# Side-chain preferences at a minibinder interface with a Glossina protein

A tyrosine in a loop of the vitellogenin domain-containing protein from Glossina offers a binder two kinds of contact: an aromatic ring to lie against and a backbone available for hydrogen bonding. The site around it includes a second, proline-containing loop and a stretch of helix.

The target sequence, which may represent one domain of the protein, is: MKAIFVLQVMLITILTKEMKGMVHIHREKSWAYEILEIEHTTSDDELVKVNLKAQHFNRTTLGISGTVDLRYEFSEETMLEMSVLRSASGNADSYQLLPYRIPRMQIYDFLDTFYDAIFKDIKSCSNFPVIETKARDYKFCKVIYFEKCVFTNDLMPNYMPEGYYKALVVISGETDWSLTVLYRAYTVSS

The starting minibinder, 65 residues long, is: SLRIEIEKLIFELLLVQTTDPVRKKEIVERLRKLIAEFNSDPDNKYKFIIGEDDNGLFYIIIKKA

The predicted pose of the binder on its target:
């Protein structure tokens, strides 16, 4: 589930590639972006290890490769929250919380609500569970791998002002851990 | 489009939600109206949810309709 956040980043990457490949249709989206950094924290490396990066597969396509080694199973105690922060300048102390958030909620409820929007197109490139029923019916305690996974998601905003953005996923319960993707959004002017 | 108008208001809320309580109220009221209109369109595959956390900060979720 730690991959949900990375998939938001991947979806941003995919949309940017589509915008660049669709430069002649730039009026449908006002922005493109560049991923600057992917970071993670964990309170217990024995319970969760993340090793993810964006990789380009060819000139026009970016995907995500790497692993999330989840050494505990999710439970009714496992909580997730997501947030996005923005800074116009990129200075570390100038980031402000955007209203785009998913307040802290139980991770199975998150998956039951958002799986189809975020994860539906990754079964050929990942061993992430293919959820067709309730998320709590599936096992997530394994090394979850991604091999050049290209995600699609219509949830991405069409309007995104220039600036530096941090997309943050925090998971808690059995242990506390997080993923942060730093990206820069810029206006597509032609 | 109605989606972009909603999204621009969301970013304006970022700018004022801690500094201008009168403008914050105006934006939230307009967001509720526009979101209701957007969500009522059966051709839209997604909908917006606006909520308020325990600290009084508003948040926006986009989810499958």
């Amino acid at each position: 589930m730690k991959a949900i956040f990375v998939l938001q980043v991947m979806l941003i990457t995919i949309l940017t590639k589509e915008m660049k490949g669709m430069v002649h249709i730039h009026r449908e989206k006002s922005w493109a972006y560049e991923i600057l950094e992917i970071e993670h924290t964990t309170s217990d490396d024995e319970l969760v290890k993340v090793n993810l990066k964006a990789q380009h597969f060819n000139r026009t396509t970016l995907g995500i490769s790497g692993t999330v080694d989840l050494r505990y199973e999710f439970s009714e105690e496992t909580m997730l929250e997501m947030s996005v922060l923005r800074s116009a300048s990129g200075n570390a102390d100038s980031y402000q919380l955007l209203p785009y958030r998913i307040p802290r909620m139980q991770i199975y409820d998150f998956l039951d609500t958002f799986y189809d929007a975020i994860f539906k197109d990754i079964k050929s490139c990942s061993n992430f569970p293919v959820i067709e029923t309730k998320a709590r019916d599936y096992k997530f305690c394994k090394v979850i791998y991604f091999e050049k996974c290209v995600f699609t998601n219509d949830l991405m905003p069409n309007y995104m002002p220039e600036g530096y953005y941090k997309a943050l996923v925090v998971i808690s319960g059995e242990t506390d851990w997080s993923l942060t993707v730093l990206y820069r959004a810029y206006t597509v002017s032609s | 489009s109605l989606r972009i108008e909603i999204e621009k208001l969301i970013f304006e809320l970022l700018l004022v939600q801690t500094t201008d309580p009168v403008r914050k109220k105006e934006i939230v009221e307009r967001l509720r109206k526009l979101i209701a209109e957007f969500n009522s369109d059966p051709d839209n595959k997604y909908k917006f949810i606006i909520g308020e956390d325990d600290n009084g900060l508003f948040y926006i979720i986009i989810k499958k309709a």

All structures and binding effects described here come from computation, not experiment. The binder's first helix meets the target loops around Y159 and P99, while its second strand forms backbone hydrogen bonds with target P99 and R101 and continues toward the helix bearing F114. Substitutions are always in the binder, and every residue numbered above 65 belongs to the target. Each variant is made from, and compared with, the best design so far.

## The first strand and the helix face

The first variant substitutes Y to I at position 46, where the tyrosine on the first strand rests against target D154 and L155. It is predicted to bind more tightly than the starting design, and I46 is carried forward. The isoleucine only grazes those two residues, so the contacts do not explain the gain, although a β-branched side chain may suit the strand.

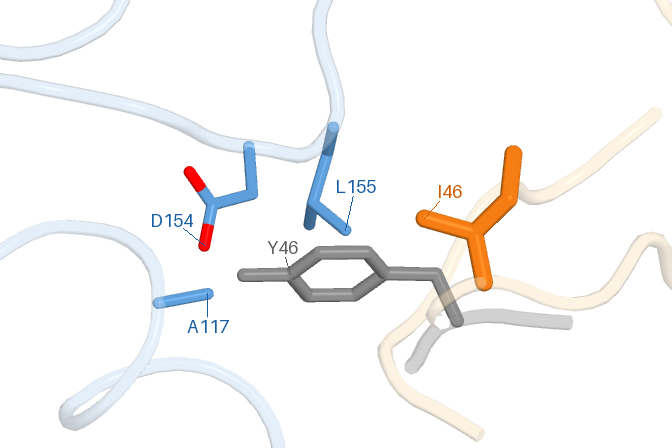
Y to I at position 46, with the old side chain in gray, the new one in orange, and target A117, D154 and L155 in blue. Only one of the repeated predictions is pictured each time, with dashes for its possible hydrogen bonds; some don't hold up in repeat predictions, and the text doesn't count them.

Two helix substitutions come next, E to F at position 7 and L to Y at position 13. The glutamate lies along target P157, N158 and Y159 and hydrogen-bonds to the backbone of the latter two, while the leucine touches P99. The predicted result is a large impairment. Binder F7 still meets P157 and Y159, and Y13 still meets P99, but the hydrogen bonds are gone. Other contacts rearrange, with binder F11 and I60 both leaving target Y100. The lost bonds are a plausible cause, though neither substitution is tested alone.

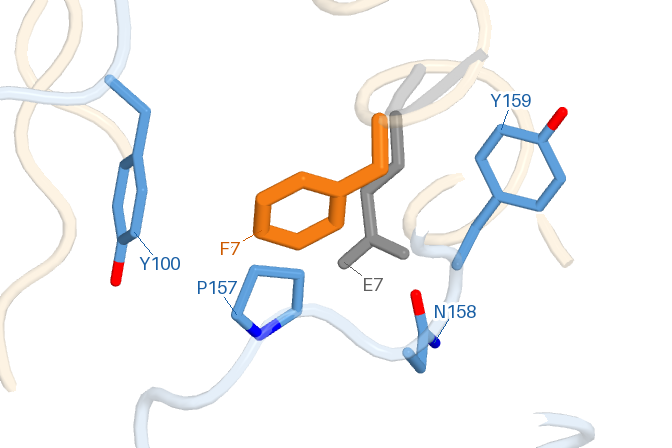
E to F at position 7, with target Y100, P157, N158 and Y159.

The substitution I to M at position 10 replaces a helix residue that sits against target P99 and Y100. Its computed consequence for complex formation is a loss. Methionine reaches only Y100, and binder I60 loses its own contact with that ring. The branched isoleucine probably fills this space better than a flexible, unbranched chain.

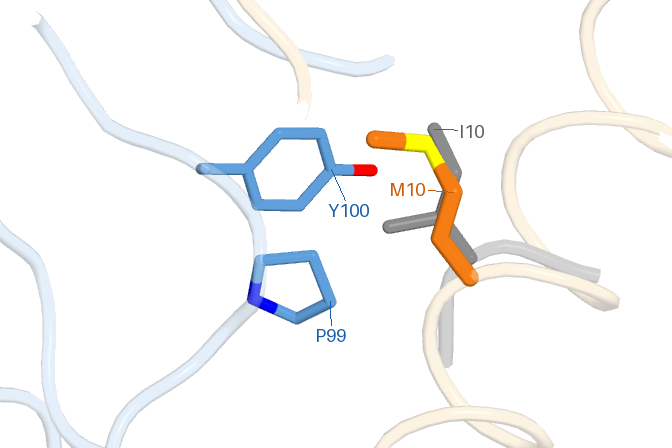
I to M at position 10, with target P99 and Y100.

Another variant combines E to M at position 7 with L to E at position 14, replacing the glutamate bonded to the target's Y159 loop and a leucine that touches target Q96 and L98. Relative to the best design so far, the pair is predicted to disfavor complex formation strongly. No reliable arrangement of the complex emerges, so new contacts cannot be read and the loss cannot be divided between the substitutions.

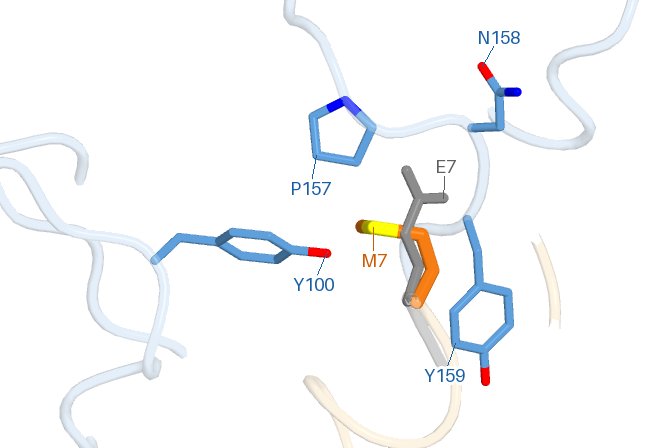
E to M at position 7, overlaid on the earlier design's pose, with target Y100, P157, N158 and Y159.

## Salt bridges from the strands

On the first strand, D to Y at position 53 replaces an aspartate that forms a salt bridge with target R101. The variant's predicted affinity comes out behind that of the best design so far. Tyrosine lies against R101 and hydrogen-bonds to it, but these neutral contacts apparently do not make up for the charge pair.

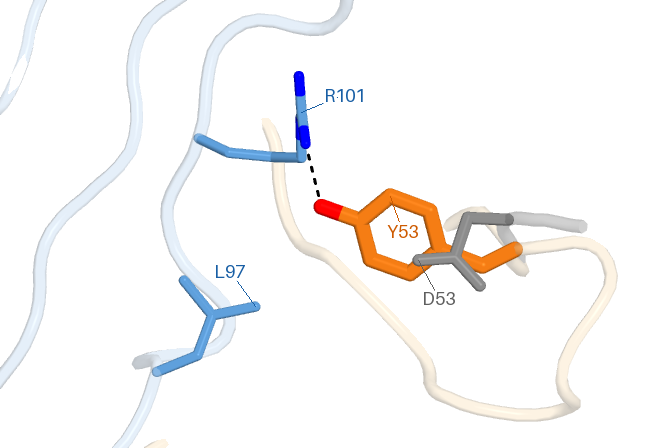
D to Y at position 53, with target L97 and R101.

On the second strand, K to Q at position 64 replaces a lysine that pairs with target D116 and touches A117. The change is computed to be roughly affinity-neutral, and the lysine stays. Glutamine keeps the A117 contact without the salt bridge, which suggests that this charge pair near the binder's terminus contributes little.

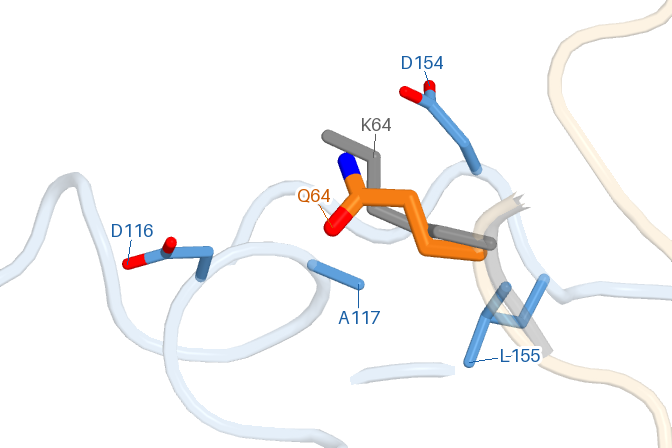
K to Q at position 64, with target D116, A117, D154 and L155.

## The Y159 loop and the surface around P103

The next variant carries E to W at position 7, opposite the target's Y159 loop, and I to W at position 61, where isoleucine contacts target P103 and F114. It is predicted to bind far more loosely than the best design so far. The binder cannot be placed with confidence, and either bulky ring could be responsible.

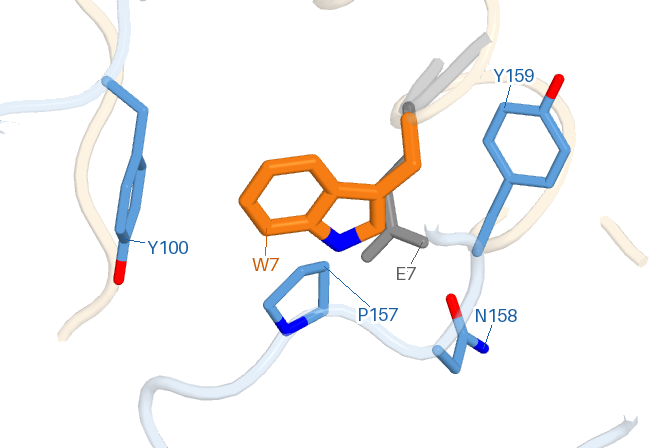
E to W at position 7, with target Y100, P157, N158 and Y159.

A single substitution, I to R at position 61, alters the same contact with target P103 and F114. The modelled outcome is a severe impairment, with no dependable bound structure. A long, charged side chain is probably a poor match for the nonpolar rings of proline and phenylalanine.

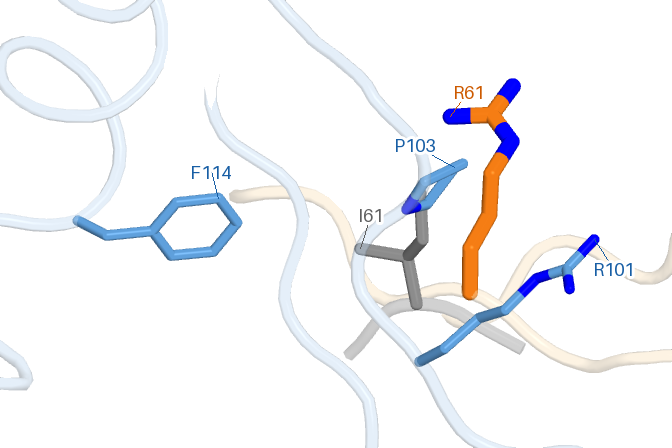
I to R at position 61, with target R101, P103 and F114.

Taken alone, E to W at position 7 removes the glutamate's bonds to target N158 and Y159 while leaving binder I61 in place. The predicted consequence is a large loss, and the binding geometry is again unresolved. This substitution is therefore damaging enough by itself to account for the double tryptophan result, leaving the effect of W61 unknown.

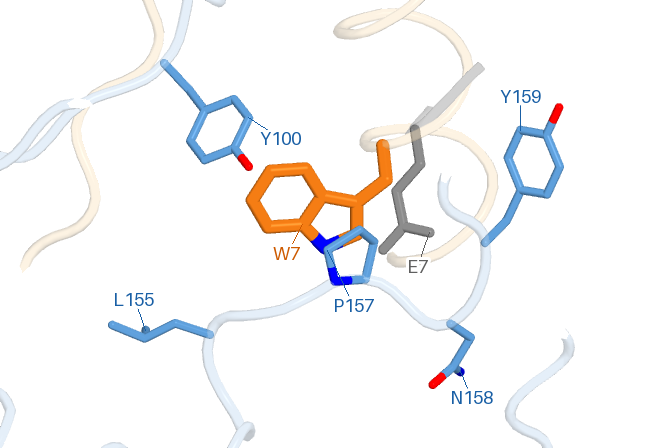
E to W at position 7, with target Y100, L155, P157, N158 and Y159.

With E to L at position 7, a nonpolar residue much closer to glutamate in size takes its place beside target P157, N158 and Y159. This too is predicted to disfavor complex formation strongly, and no trustworthy placement results. Bulk alone is thus an unlikely explanation. Phenylalanine, methionine, tryptophan and leucine all lack the carboxylate, which can accept hydrogen bonds from backbone amides and probably anchors the helix to this loop.

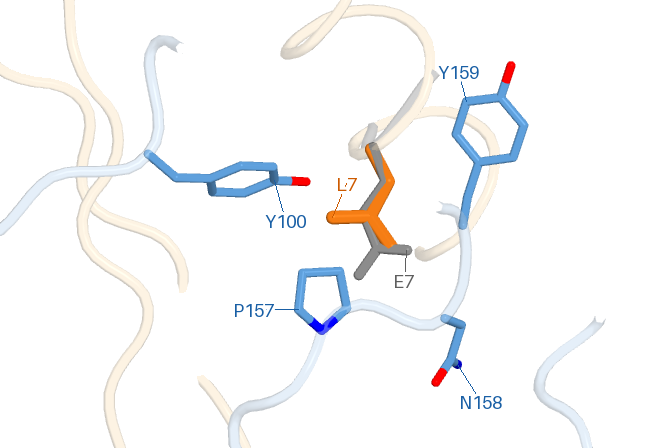
E to L at position 7, overlaid on the earlier design's pose, with target Y100, P157, N158 and Y159.

On the second strand, Y to R at position 59 replaces a ring that lies against target R101 and P103. The computed affinity comes out far behind that of the best design so far. The complex is too uncertain to inspect, but losing the flat ring and placing a positive charge beside R101 could both contribute.

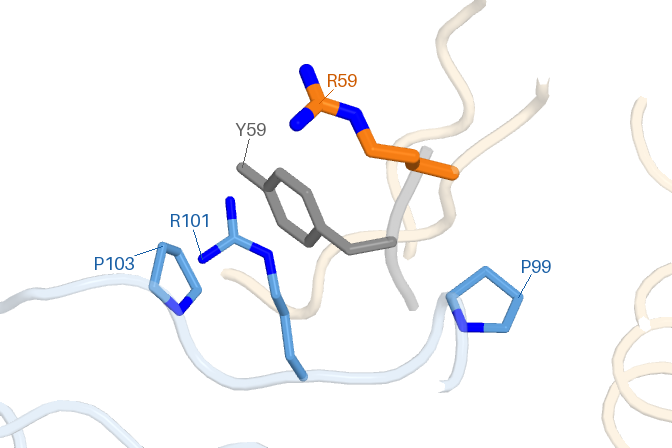
Y to R at position 59, with target P99, R101 and P103.

A further variant joins Y to F at position 59 with I to M at position 10, changing the residues that meet target R101 and P103, and P99 and Y100, respectively. The combination is predicted to reduce affinity. Phenylalanine keeps both of the tyrosine's partners, whereas methionine again lets go of P99 and binder I60 again leaves Y100. Because this resembles the result for methionine alone, position 10 probably explains the loss, and the hydroxyl at position 59 may matter little.

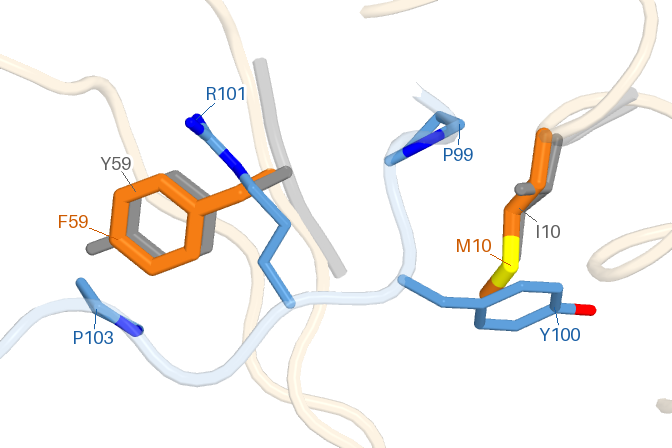
Y to F at position 59 and I to M at position 10, with target P99, Y100, R101 and P103.

The neighboring substitution, F to Y at position 58, affects a residue in only marginal contact with target P99 and R101. Predicted binding is about indistinguishable from that of the best design so far, and phenylalanine is retained. The tyrosine is just as peripheral, so its hydroxyl presumably has little to engage. Binder I61 loses contact with target F114 at no evident cost.

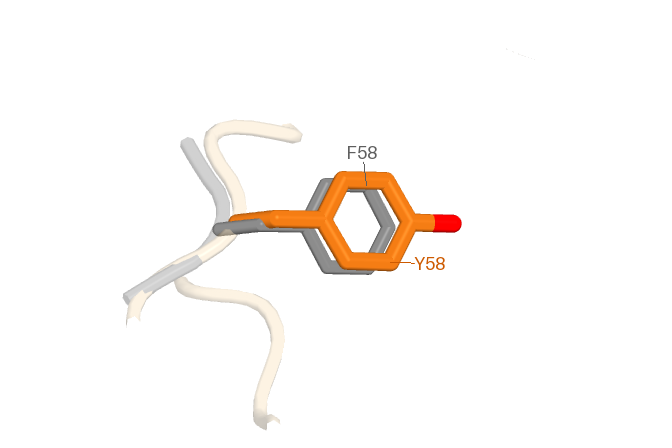
F to Y at position 58, with no target residue near enough to be drawn.

## The helix against the target loops

The substitution R to L at position 3 replaces an arginine that hydrogen-bonds to the backbone of target M156 and leans on N158. A large impairment is predicted. Leucine only brushes N158, and binder F11 loses its contact with target M160. As at position 7, a polar side chain that reaches the loop backbone seems to provide a hold that a nonpolar one cannot.

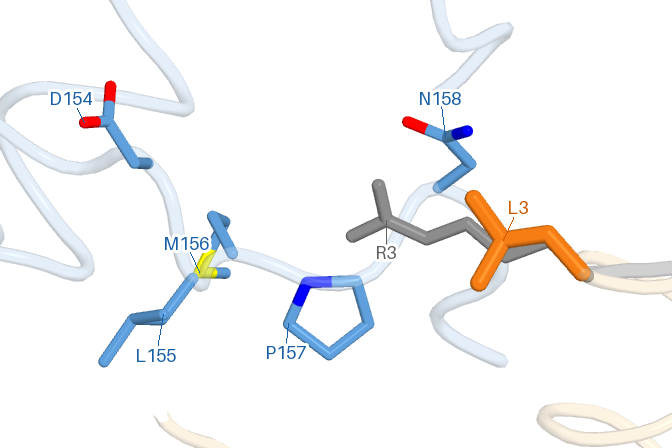
R to L at position 3, with target D154, L155, M156, P157 and N158.

With I to F at position 10, an aromatic ring replaces the isoleucine lying against target P99 and Y100. The computed effect on complex formation is a large loss. Phenylalanine contacts only Y100, and binder E7 no longer rests against target Y159. Both replacements at this position give up P99, which points to shape as the requirement, and the rigid ring may be harder to accommodate than methionine.

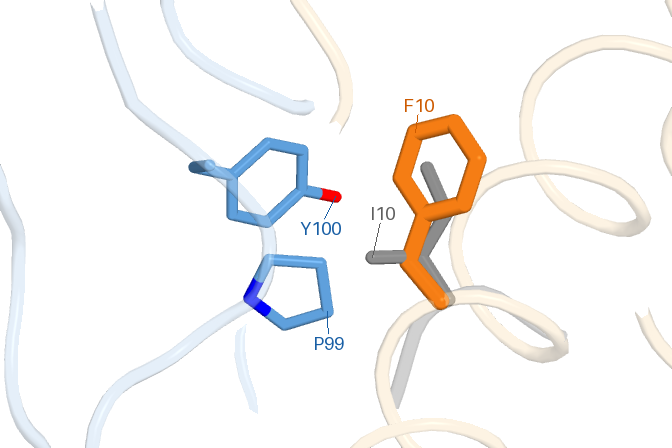
I to F at position 10, with target P99 and Y100.

Nearby, K to M at position 8 replaces a lysine that lies along target Y159. Relative to the best design so far, it is expected to disfavor complex formation strongly. The binder shifts, leaving the methionine in faint contact with target Y100. Binder E5 now hydrogen-bonds to N158 and binder L9 meets Y159, while R3 loses M156 and N158 and E7 loses P157. The lysine may help set the helix in register, perhaps through attraction between its charge and the tyrosine ring.

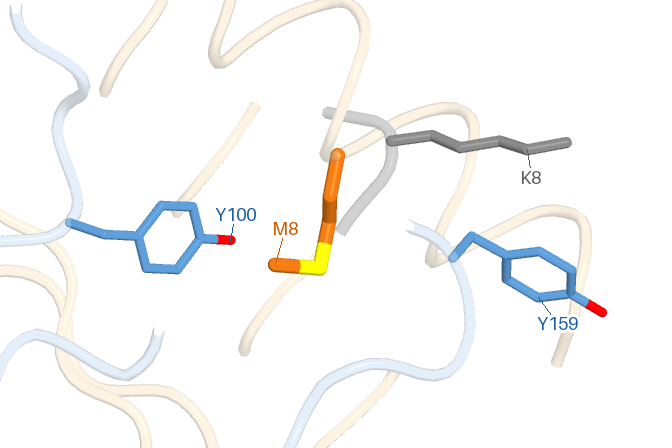
K to M at position 8, with target Y100 and Y159.

## The surfaces around F114 and L98

Two adjacent substitutions on the second strand are I to V at position 62 and K to E at position 63. The isoleucine contacts target Y100 and L155, and the lysine contacts F114. The variant's predicted affinity comes out ahead, and both substitutions are carried forward alongside I46. Valine keeps the same partners with a smaller side chain, while glutamate touches T113 as well as F114. An easier fit or the reversed charge could help, but neither substitution can be credited separately.

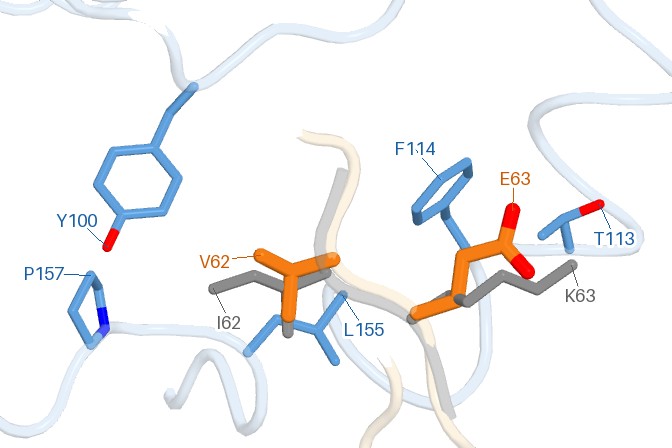
I to V at position 62 and K to E at position 63, with target Y100, T113, F114, L155 and P157.

In the helix, L to G at position 14 removes the side chain that touches target Q96 and L98. The change is predicted to enhance affinity and is kept. Glycine makes only glancing contact with target L97 and P99, and side-chain contacts between binder E7 and Y159 and between binder I60 and Y100 are lost. These changes do not explain the gain, and glycine usually destabilizes a helix. Relief of crowding against the loop is one possibility.

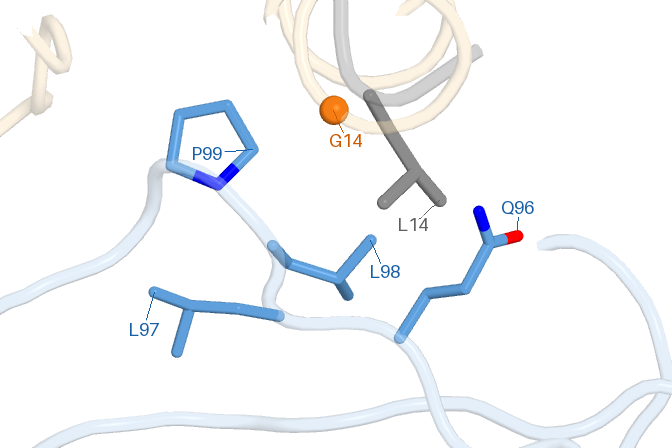
L to G at position 14, with target Q96, L97, L98 and P99.

## The interface as a whole

The best design overall carries G14, I46, V62 and E63. It ranks far above the start in predicted binding, and its interface is modelled with confidence.

Its sequence is: SLRIEIEKLIFELGLVQTTDPVRKKEIVERLRKLIAEFNSDPDNKIKFIIGEDDNGLFYIIVEKA

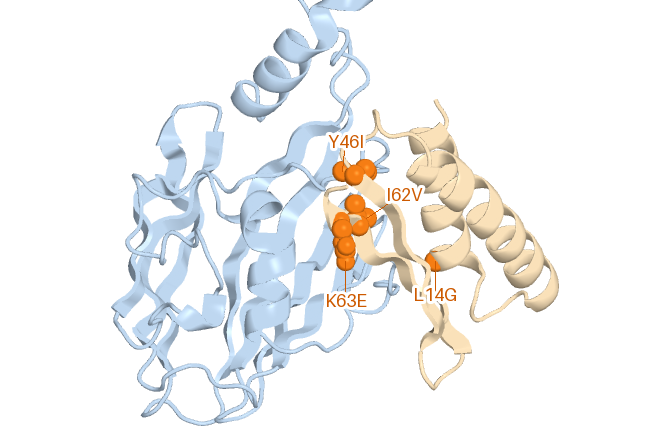
The whole final complex, with the target in pale blue, the binder in pale orange and the side chains that differ from the start as orange spheres.

The predictions favor a binder that holds the target's M156 to Y159 loop with charged side chains: arginine at position 3 and glutamate at position 7 to bond with the backbone, and lysine at position 8 against the tyrosine. Binder F11 also contacts this tyrosine and target L98, although no variant tests it. Along the target's P99 to P103 loop, they favor isoleucine at position 10, aspartate at position 53 to pair with R101, an aromatic ring at position 59 and a nonpolar residue such as isoleucine at position 61. These surround the backbone hydrogen bonds made by binder I60.

Smaller residues are preferred at positions 14 and 46, and valine with glutamate is favored as a pair at positions 62 and 63. Positions 58 and 64 tolerate the substitutions tried. The predictions argue against nonpolar replacements at positions 3, 7 and 8, longer or bulkier side chains at position 10, loss of the negative charge at position 53, and arginine at position 59 or 61.